A tyrosine on a β-strand stands out in this site on ferrous iron transport protein A from Planctomycetota, a surface that also includes a proline-rich loop and a basic helix. The binder is a nanobody. All structures and binding changes here are a computational model's predictions, not observations.

Target: MSQTVSPTPAPDTPDLTGLTPMHQLKTHQVAEIKYVDASHDDIARLKSMGICQGRRIQLIQAGDPLILKVVGVRIGVSARLAKRVYAEPCCSSGKKC

Starting nanobody: QVQLQESGGGLVQPGGSLRLSCAASGRTDSIDTMSWFRQAPGKEREFVATALWRSGATFYADSVQGRFTVSRDNAKNTVYLQMNSLKPEDTAVYYCAIDDYDSSRYTPDYWGQGTQVTVSS

Co-folded model of the target and the binder:
């Protein structure tokens, strides 16, 4: 064997410094989703709403539920689910989204 | 329902190191994150570091990045904060906090009582 078959990569334990949990975005802030830390069922639920890694989103209204703009559509997402999502803010000063 | 006990605080000279521990007990089967916050006299409580329980991913405040390391031992329901290269501005009460996976709260669900860290020559 000599480990010539590539092993399944260990789960990444990335340093997520600089990312913001989605529920902590500021009103009107735009961000790109970078990481989702959730159970299998919650990942599926988020994906069904268009919430997945690489997606750009805008916080319209904080609270429970959060109101987000995703691909031009406003959706409600529970705070519990929003807390599973980690995003990089991309629209404050000087940076286009 | 969940109790948090911090330990490891104390007095240390600038440039020194300390290791804080936070042990969780009670109903611990749905821990989402265990985090460290700190509060200096006359200041608001501020975020320091987090360990995500499911993945082990970590986050750090800019002011401690590269000097502090958070780690977890899921078997013991314990999180650690290794603090190196300590500075007088690190002086604060350090609090351990837990977010529950099922919680919709915007703030941590459980807090410890805090442990004092003093960095002074």
């Amino acid at each position: 064997m000599s480990q010539t078959v590539s092993p399944t990569p260990a789960p990444d334990t990335p340093d997520l410094t600089g990312l913001t949990p989605m529920h902590q975005l500021k009103t009107h802030q735009v961000a790109e989703i970078k990481y989702v830390d959730a159970s299998h069922d919650d990942i599926a639920r988020l994906k069904s709403m268009g919430i997945c890694q690489g997606r750009r989103i805008q916080l319209i209204q904080a609270g429970d539920p959060l109101i987000l703009k995703v691909v031009g559509v406003r959706i409600g997402v529970s705070a519990r689910l929003a807390k599973r999502v980690y995003a990089e803010p991309c629209c404050s000063s000087g940076k286009k989204c | 329902q969940v109790q948090l006990q911090e330990s490891g605080g104390g007095l240390v000279q600038p440039g020194g190191s300390l290791r804080l521990s936070c042990a969780a007990s009670g109903r611990t089967d749905s821990i989402d994150t265990m985090s460290w916050f700190r509060q200096a006299p006359g200041k608001e409580r501020e975020f320091v570091a987090t360990a995500l329980w499911r993945s082990g991913a970590t986050f750090y405040a800019d002011s401690v990045q590269g000097r502090f390391t958070v780690s977890r031992d899921n078997a013991k329901n314990t999180v650690y904060l290794q603090m190196n290269s300590l500075k007088p501005e690190d002086t604060a009460v350090y609090y351990c906090a837990i977010d529950d996976y099922d919680s919709s709260r915007y703030t941590p669900d459980y807090w410890g009582q805090g442990t004092q860290v003093t960095v002074s020559s």

Numbering runs sequentially along each chain, not by an antibody scheme. Mutated residues are always the binder's, and the partners they touch are the target's. Each trial modifies the baseline, the best design so far.

Trial 1 makes Asp100Gln and Tyr101Trp in CDR3. Asp100 grazes Lys83, while Tyr101 rests against Ala38, Asp42 and Arg84 and hydrogen-bonds to Asp42 and the Ser39 backbone. The variant's predicted binding is far weaker than the baseline's. No reliable pose emerges, perhaps because tryptophan lacks tyrosine's hydroxyl.

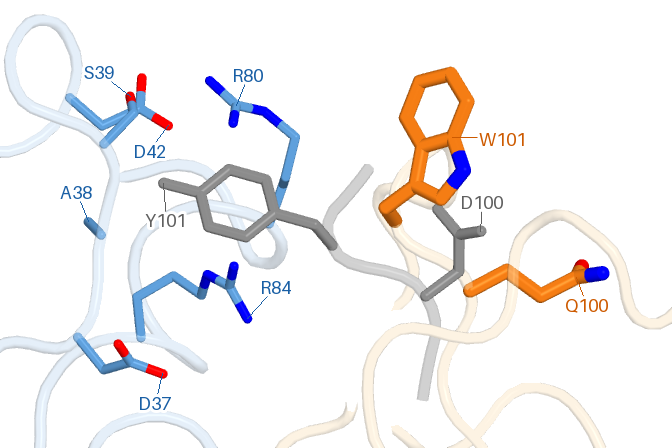
Tyr101Trp and Asp100Gln near target Asp42 and Arg84, with old side chains gray, new ones orange and target residues blue. In every panel, a dashed line is a polar contact in that particular model; the text goes by what most predictions agree on, which may be fewer bonds.

Trial 2 pairs Leu52Tyr in CDR2 with Tyr106Leu in CDR3. Leu52 lies against Asp37 and Tyr86; Tyr106 touches His23 and Gly63, hydrogen-bonding to the latter's backbone. The pair is predicted to reduce affinity sharply. The binder cannot be placed with confidence, and either mutation could be responsible.

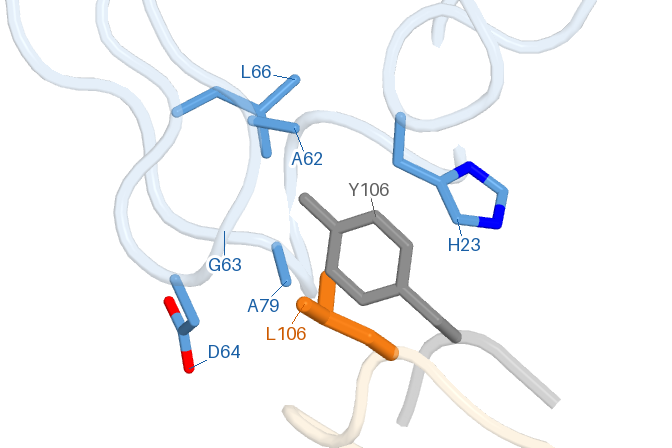
Tyr106Leu beside target His23 and Gly63.

Trial 3 tests Arg54Ile and Ser104Asp. Arg54, in CDR2, contacts Asp37 and Ala38, and Ser104, in CDR3, hydrogen-bonds to the Arg80 backbone. Modelled binding is severely impaired. The pose is uncertain, but removing a positive charge near target Asp37 and adding a negative one near target Asp64 may both hurt.

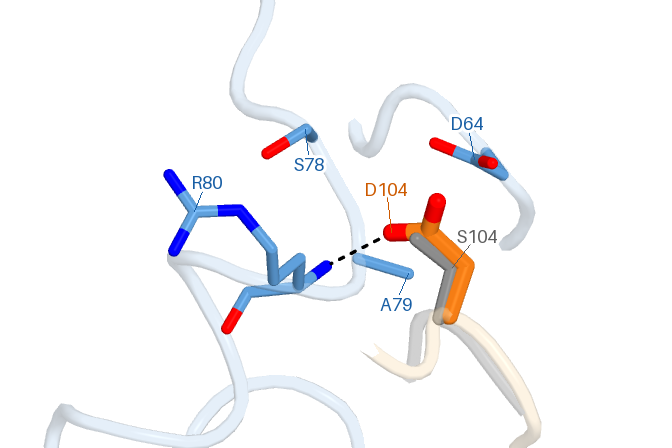
Ser104Asp near target Asp64 and Arg80.

Trial 4 combines Ser104Asn with Tyr106Leu, replacing the serine bonded to the Arg80 backbone and the tyrosine on His23 and Gly63. Predicted affinity rises, and this becomes the baseline. Asn104 touches Asp64 and Arg80 and hydrogen-bonds to the backbones of Ala79 and Arg80; a neutral amide plausibly suits these mixed charges. Leu106 keeps both neighbors without the hydrogen bond, which casts suspicion on Leu52Tyr in trial 2.

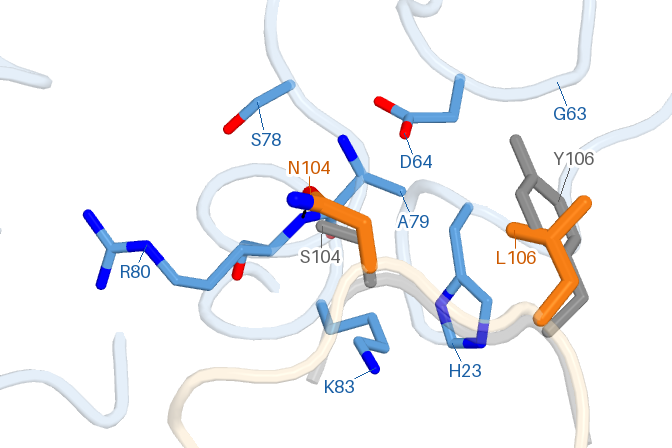
Ser104Asn and Tyr106Leu with target His23, Gly63, Asp64 and Arg80.

Trial 5 makes Ser55Glu and Tyr101Gln. Ser55, in CDR2, hydrogen-bonds to Tyr35, and Tyr101 bridges Ala38, Ser39, Asp42 and Arg84. The combination is computed to be highly unfavorable for binding. No dependable complex results. Glutamine may not replace the ring's broad contact, and glutamate may repel target Asp37.

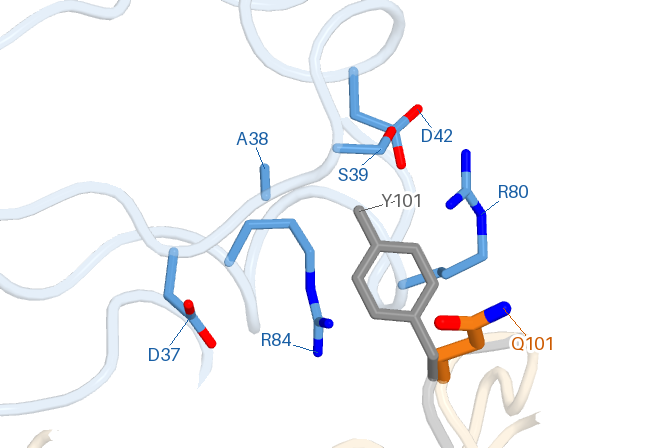
Tyr101Gln, overlaid on the baseline pose, near target Asp42 and Arg84.

Trial 6 introduces Leu52Met, Thr58Phe and Ser103His. Leu52 meets Asp37 and Tyr86, Thr58 in CDR2 pairs backbone to backbone with Pro14 and Leu16, and the Ser103 backbone in CDR3 bonds to Lys83. Predicted affinity is badly compromised. Without a trustworthy pose, the contacts cannot explain why.

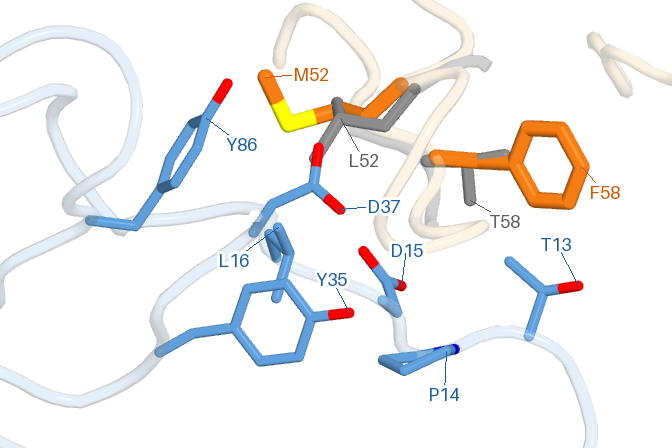
Leu52Met and Thr58Phe, overlaid on the baseline pose, near target Pro14, Leu16 and Tyr86.

Trial 7 makes Thr58Tyr, Phe59Arg and Asp100Leu. Thr58 pairs with the backbone of Pro14 and Leu16, Phe59 covers Leu16, Thr17 and Tyr86, and Asp100 brushes Lys83. This variant's modelled binding is stronger than the baseline's, and all three mutations carry forward. Tyr58 keeps the pairing and lies along Thr13, Pro14 and Asp15. Arg59 touches Leu16, Pro21 and Tyr86 and hydrogen-bonds to the Leu19 backbone, while Leu100 has no steady partner. A broader grip on the target's N-terminal loop probably helps, though no mutation is isolated.

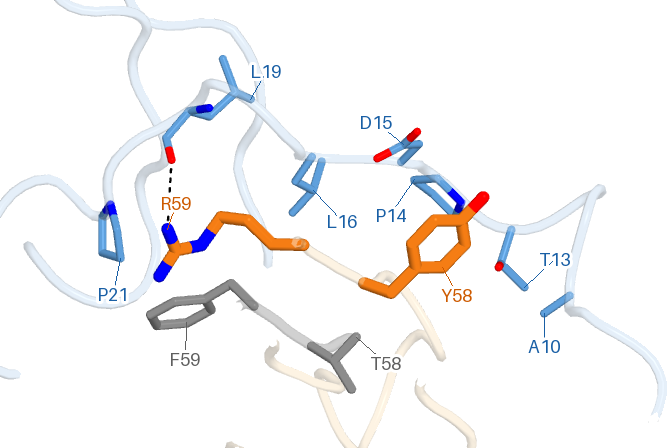
Thr58Tyr and Phe59Arg along target Thr13, Pro14, Leu16, Leu19 and Pro21.

Trial 8 tests Leu52Arg and Asn104Asp. Leu52 now touches Leu16, Asp37 and Tyr86, and Asn104 sits against Asp64. The pair is predicted to reduce affinity. Arg52 gains a salt bridge to Asp37 and a hydrogen bond to Tyr86, but leaves Leu16 and approaches Arg84. Asp104 lies beside Asp64. Two like-charge encounters may outweigh the new bonds.

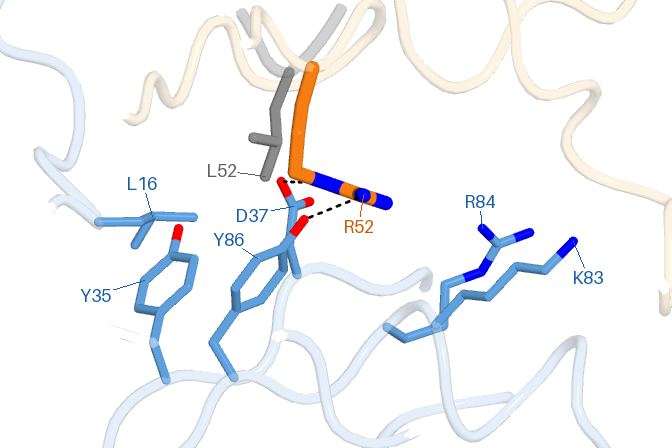
Leu52Arg among target Leu16, Asp37, Arg84 and Tyr86.

Trial 9 combines Leu52Arg, Arg54Asn and Asn104Tyr. Leu52 and Asn104 start as in the previous trial, while Arg54 forms a salt bridge with Asp37 and bonds to its backbone. Computed binding is greatly impaired. Arg52 again trades Leu16 for a place near Arg84, Asn54 has no stable contact, and Tyr104 shifts to Ser78 and Arg80. Losing the contacts at binder position 54 likely adds to the cost.

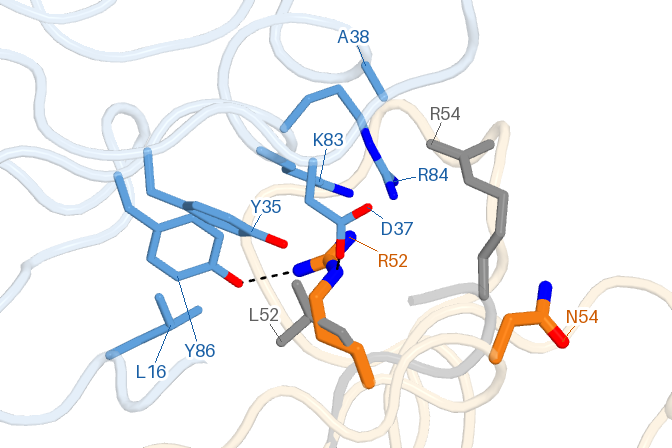
Leu52Arg and Arg54Asn near target Asp37, Arg84 and Tyr86.

Trial 10 makes Ser55Tyr and Ala57Met in CDR2. Ser55 lightly touches Tyr35 and Asp37, and Ala57 nestles against Pro14 and Leu16. Predicted affinity falls steeply. The model finds no convincing pose, possibly because there is too little room for larger side chains.

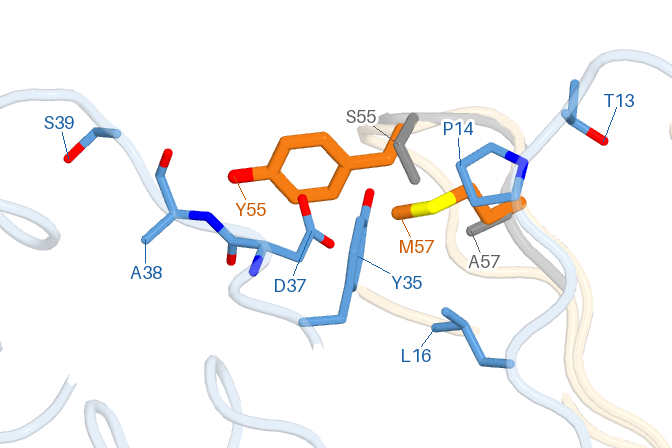
Ala57Met and Ser55Tyr, overlaid on the baseline pose, near target Pro14, Leu16 and Tyr35.

Trial 11 introduces Leu52Phe, Gly56Asp and Ala57Ile. Leu52 contacts Leu16, Asp37 and Tyr86, Gly56 skims Thr13, and Ala57 meets Pro14 and Leu16. The set is predicted to be strongly unfavorable for binding. The binder's placement is again unreliable. All three mutations add bulk, so crowding of CDR2 is a reasonable guess.

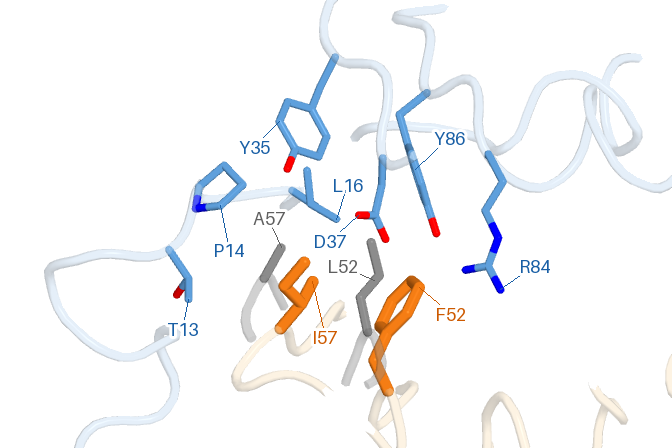
Leu52Phe and Ala57Ile near target Pro14, Leu16 and Tyr86.

Trial 12 tests Asp102Glu and Ser103Asp in CDR3. Asp102 lies against Arg80 in a salt bridge, and the Ser103 backbone bonds to Lys83. Modelled affinity is compromised. Glu102 keeps the bridge but nears Asp42, while Asp103 exchanges the backbone bond for a salt bridge with Lys83. The added ion pair apparently does not repay the repulsion and the lost bond.

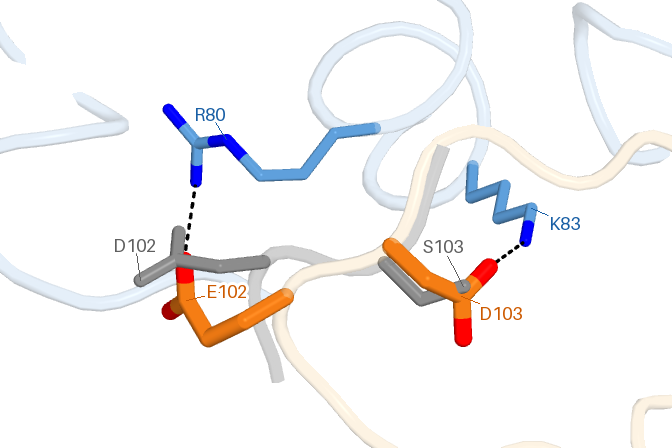
Ser103Asp and Asp102Glu facing target Arg80 and Lys83.

Trial 13 makes Arg54Tyr and Ser55Asp. Arg54 holds Asp37 by a salt bridge and a hydrogen bond to its backbone, and Ser55 grazes Tyr35 and Asp37. Predicted binding is much weaker than the baseline's. No pose is credible. Removing a cation and adding an anion beside target Asp37 is a likely cause.

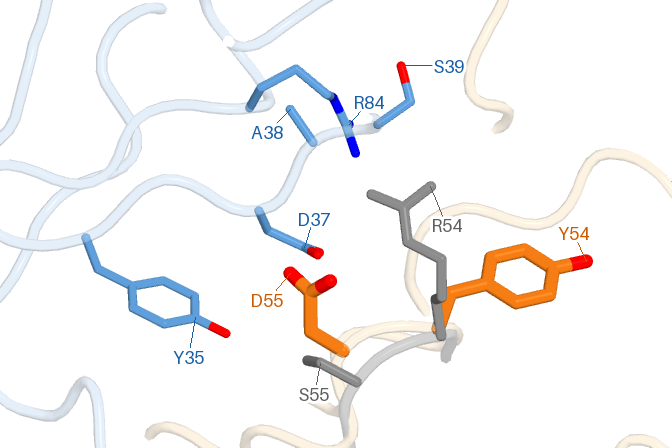
Arg54Tyr and Ser55Asp, overlaid on the baseline pose, near target Tyr35 and Asp37.

Trial 14 combines Asp32Glu, Arg54Leu and Asn104Glu. Asp32, in CDR1, forms a salt bridge with Arg84 but lies near Asp37; Arg54 engages Asp37, and Asn104 touches Asp64. Together they are predicted to reduce affinity greatly. Glu32 keeps both charge interactions, Leu54 finds no lasting partner, and Glu104 touches Arg80 while close to Asp64. The lost arginine and the added repulsion probably share the blame.

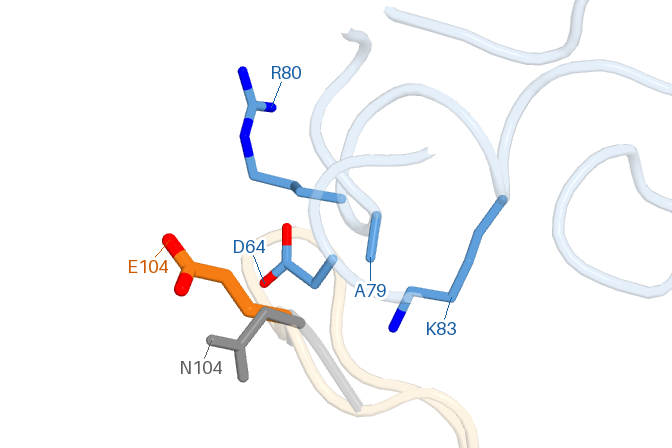
Asn104Glu near target Asp64 and Arg80.

Trial 15 makes Asp32Gly and Tyr58Arg. Asp32 sits near both Arg84 and Asp37, and Tyr58 lies along Thr13, Pro14 and Asp15. Computed binding is improved, giving a new baseline. Gly32 makes only glancing contact, shedding both salt bridge and repulsion. Arg58 hydrogen-bonds to Thr13 and retains the backbone pairing. Binder Leu52 and Ser55 engage Tyr35, while binder Arg54 loses its salt bridge and touches Ser39. CDR2 may be settling into a better fit, though the two mutations cannot be separated.

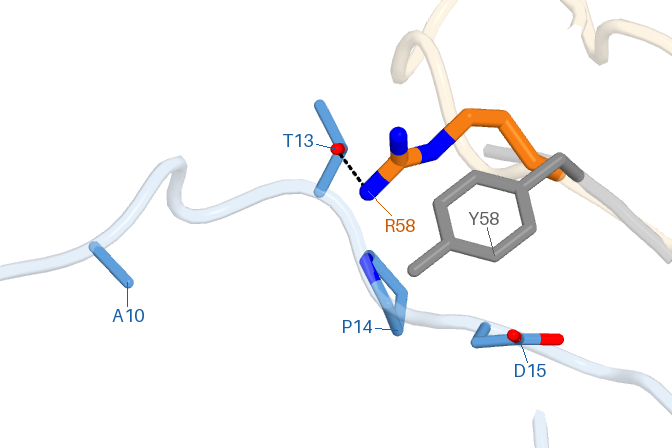
Tyr58Arg beside target Thr13, Pro14 and Asp15.

Trial 16 tests Arg59Tyr and Tyr101His. Arg59 spans Leu16, Pro21 and Tyr86 and bonds to the Leu19 backbone; Tyr101 contacts Ala38, Ser39, Asp42 and Arg84. Predicted affinity drops sharply. Tyr59 keeps the packing but loses the hydrogen bond, and His101 only brushes Arg80 and Arg84. Losing the Tyr101 network is probably the larger cost.

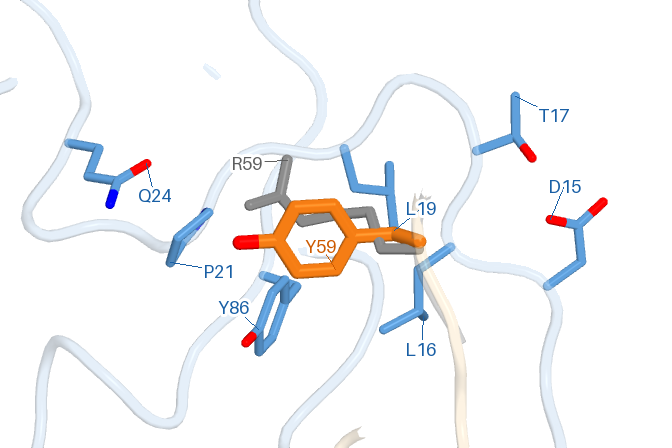
Arg59Tyr with target Leu16, Leu19, Pro21 and Tyr86.

Trial 17 makes Arg59Ala and Leu100Asn. Arg59 has the same partners as before, and Leu100 hardly reaches Lys83. The pair is modelled as unfavorable for binding. Ala59 retains only Leu16, while Asn100 remains marginal, suggesting that the lost reach to Leu19, Pro21 and Tyr86 is what matters.

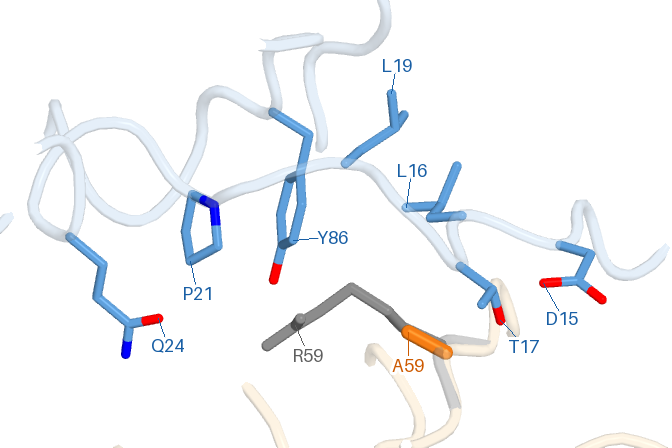
Arg59Ala near target Leu16, Pro21 and Tyr86.

Trial 18 introduces Gly32Arg and Leu106Asp. Gly32 skims Asp37 and Arg84, and Leu106 rests on His23 and Gly63. Predicted affinity is heavily compromised. Arg32 presses against the like-charged Lys83, and Asp106 keeps only a faint touch on His23. Repulsion and lost packing plausibly both contribute.

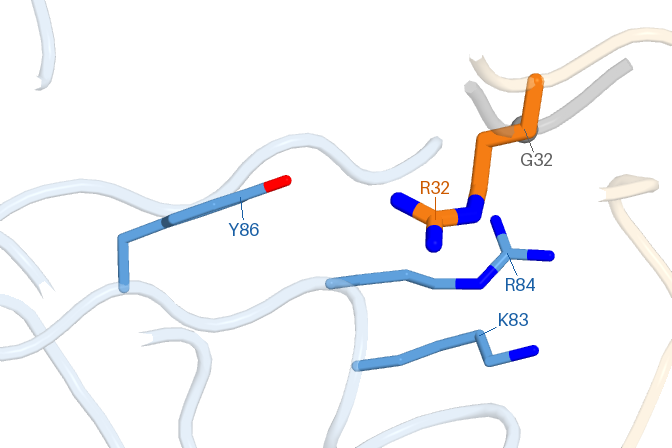
Gly32Arg near target Lys83 and Arg84.

The best design overall comes from trial 15 and carries Asp32Gly, Thr58Arg, Phe59Arg, Asp100Leu, Ser104Asn and Tyr106Leu. Its interface is modelled with confidence, and its predicted binding is far stronger than the starting nanobody's.

Final nanobody: QVQLQESGGGLVQPGGSLRLSCAASGRTDSIGTMSWFRQAPGKEREFVATALWRSGARRYADSVQGRFTVSRDNAKNTVYLQMNSLKPEDTAVYYCAIDLYDSNRLTPDYWGQGTQVTVSS

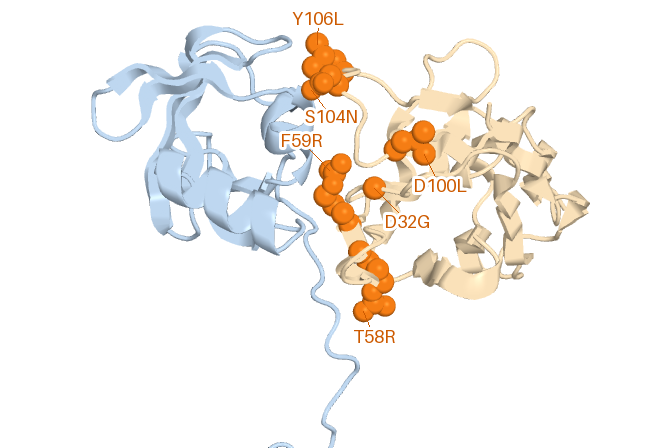
The final complex, with the target pale blue, the binder pale orange and side chains that differ from the start as orange spheres.

The predictions favor a binder whose CDR2 follows the target's N-terminal loop, though every preference is inferred from combined mutations. Binder position 58 pairs through its backbone with Pro14 and Leu16, and an arginine there also reaches Thr13. Arginine at 59 offers a long chain for Leu16, Pro21 and Tyr86 and a donor for the Leu19 backbone. Around target Tyr35, Asp37 and Ala38, the favored binder residues are Leu52, Arg54 and the small Ser55 and Ala57.

In CDR3, the predictions favor Tyr101 against Asp42 and Arg84, neutral Asn104 between Asp64 and Arg80, and a hydrophobic side chain such as Leu106 on His23 and Gly63. Binder Asp99 forms salt bridges with Lys83 and Arg84, and the backbones of binder Ser103 and Arg105 also hold Lys83. The changes to avoid are extra bulk at binder positions 52, 55 and 57, replacement of Arg54 or Tyr101, acids at 55, 104 or 106, and a cation at 32. Acidic and basic residues lie close together on this target, so a new salt bridge often brings a repulsion with it.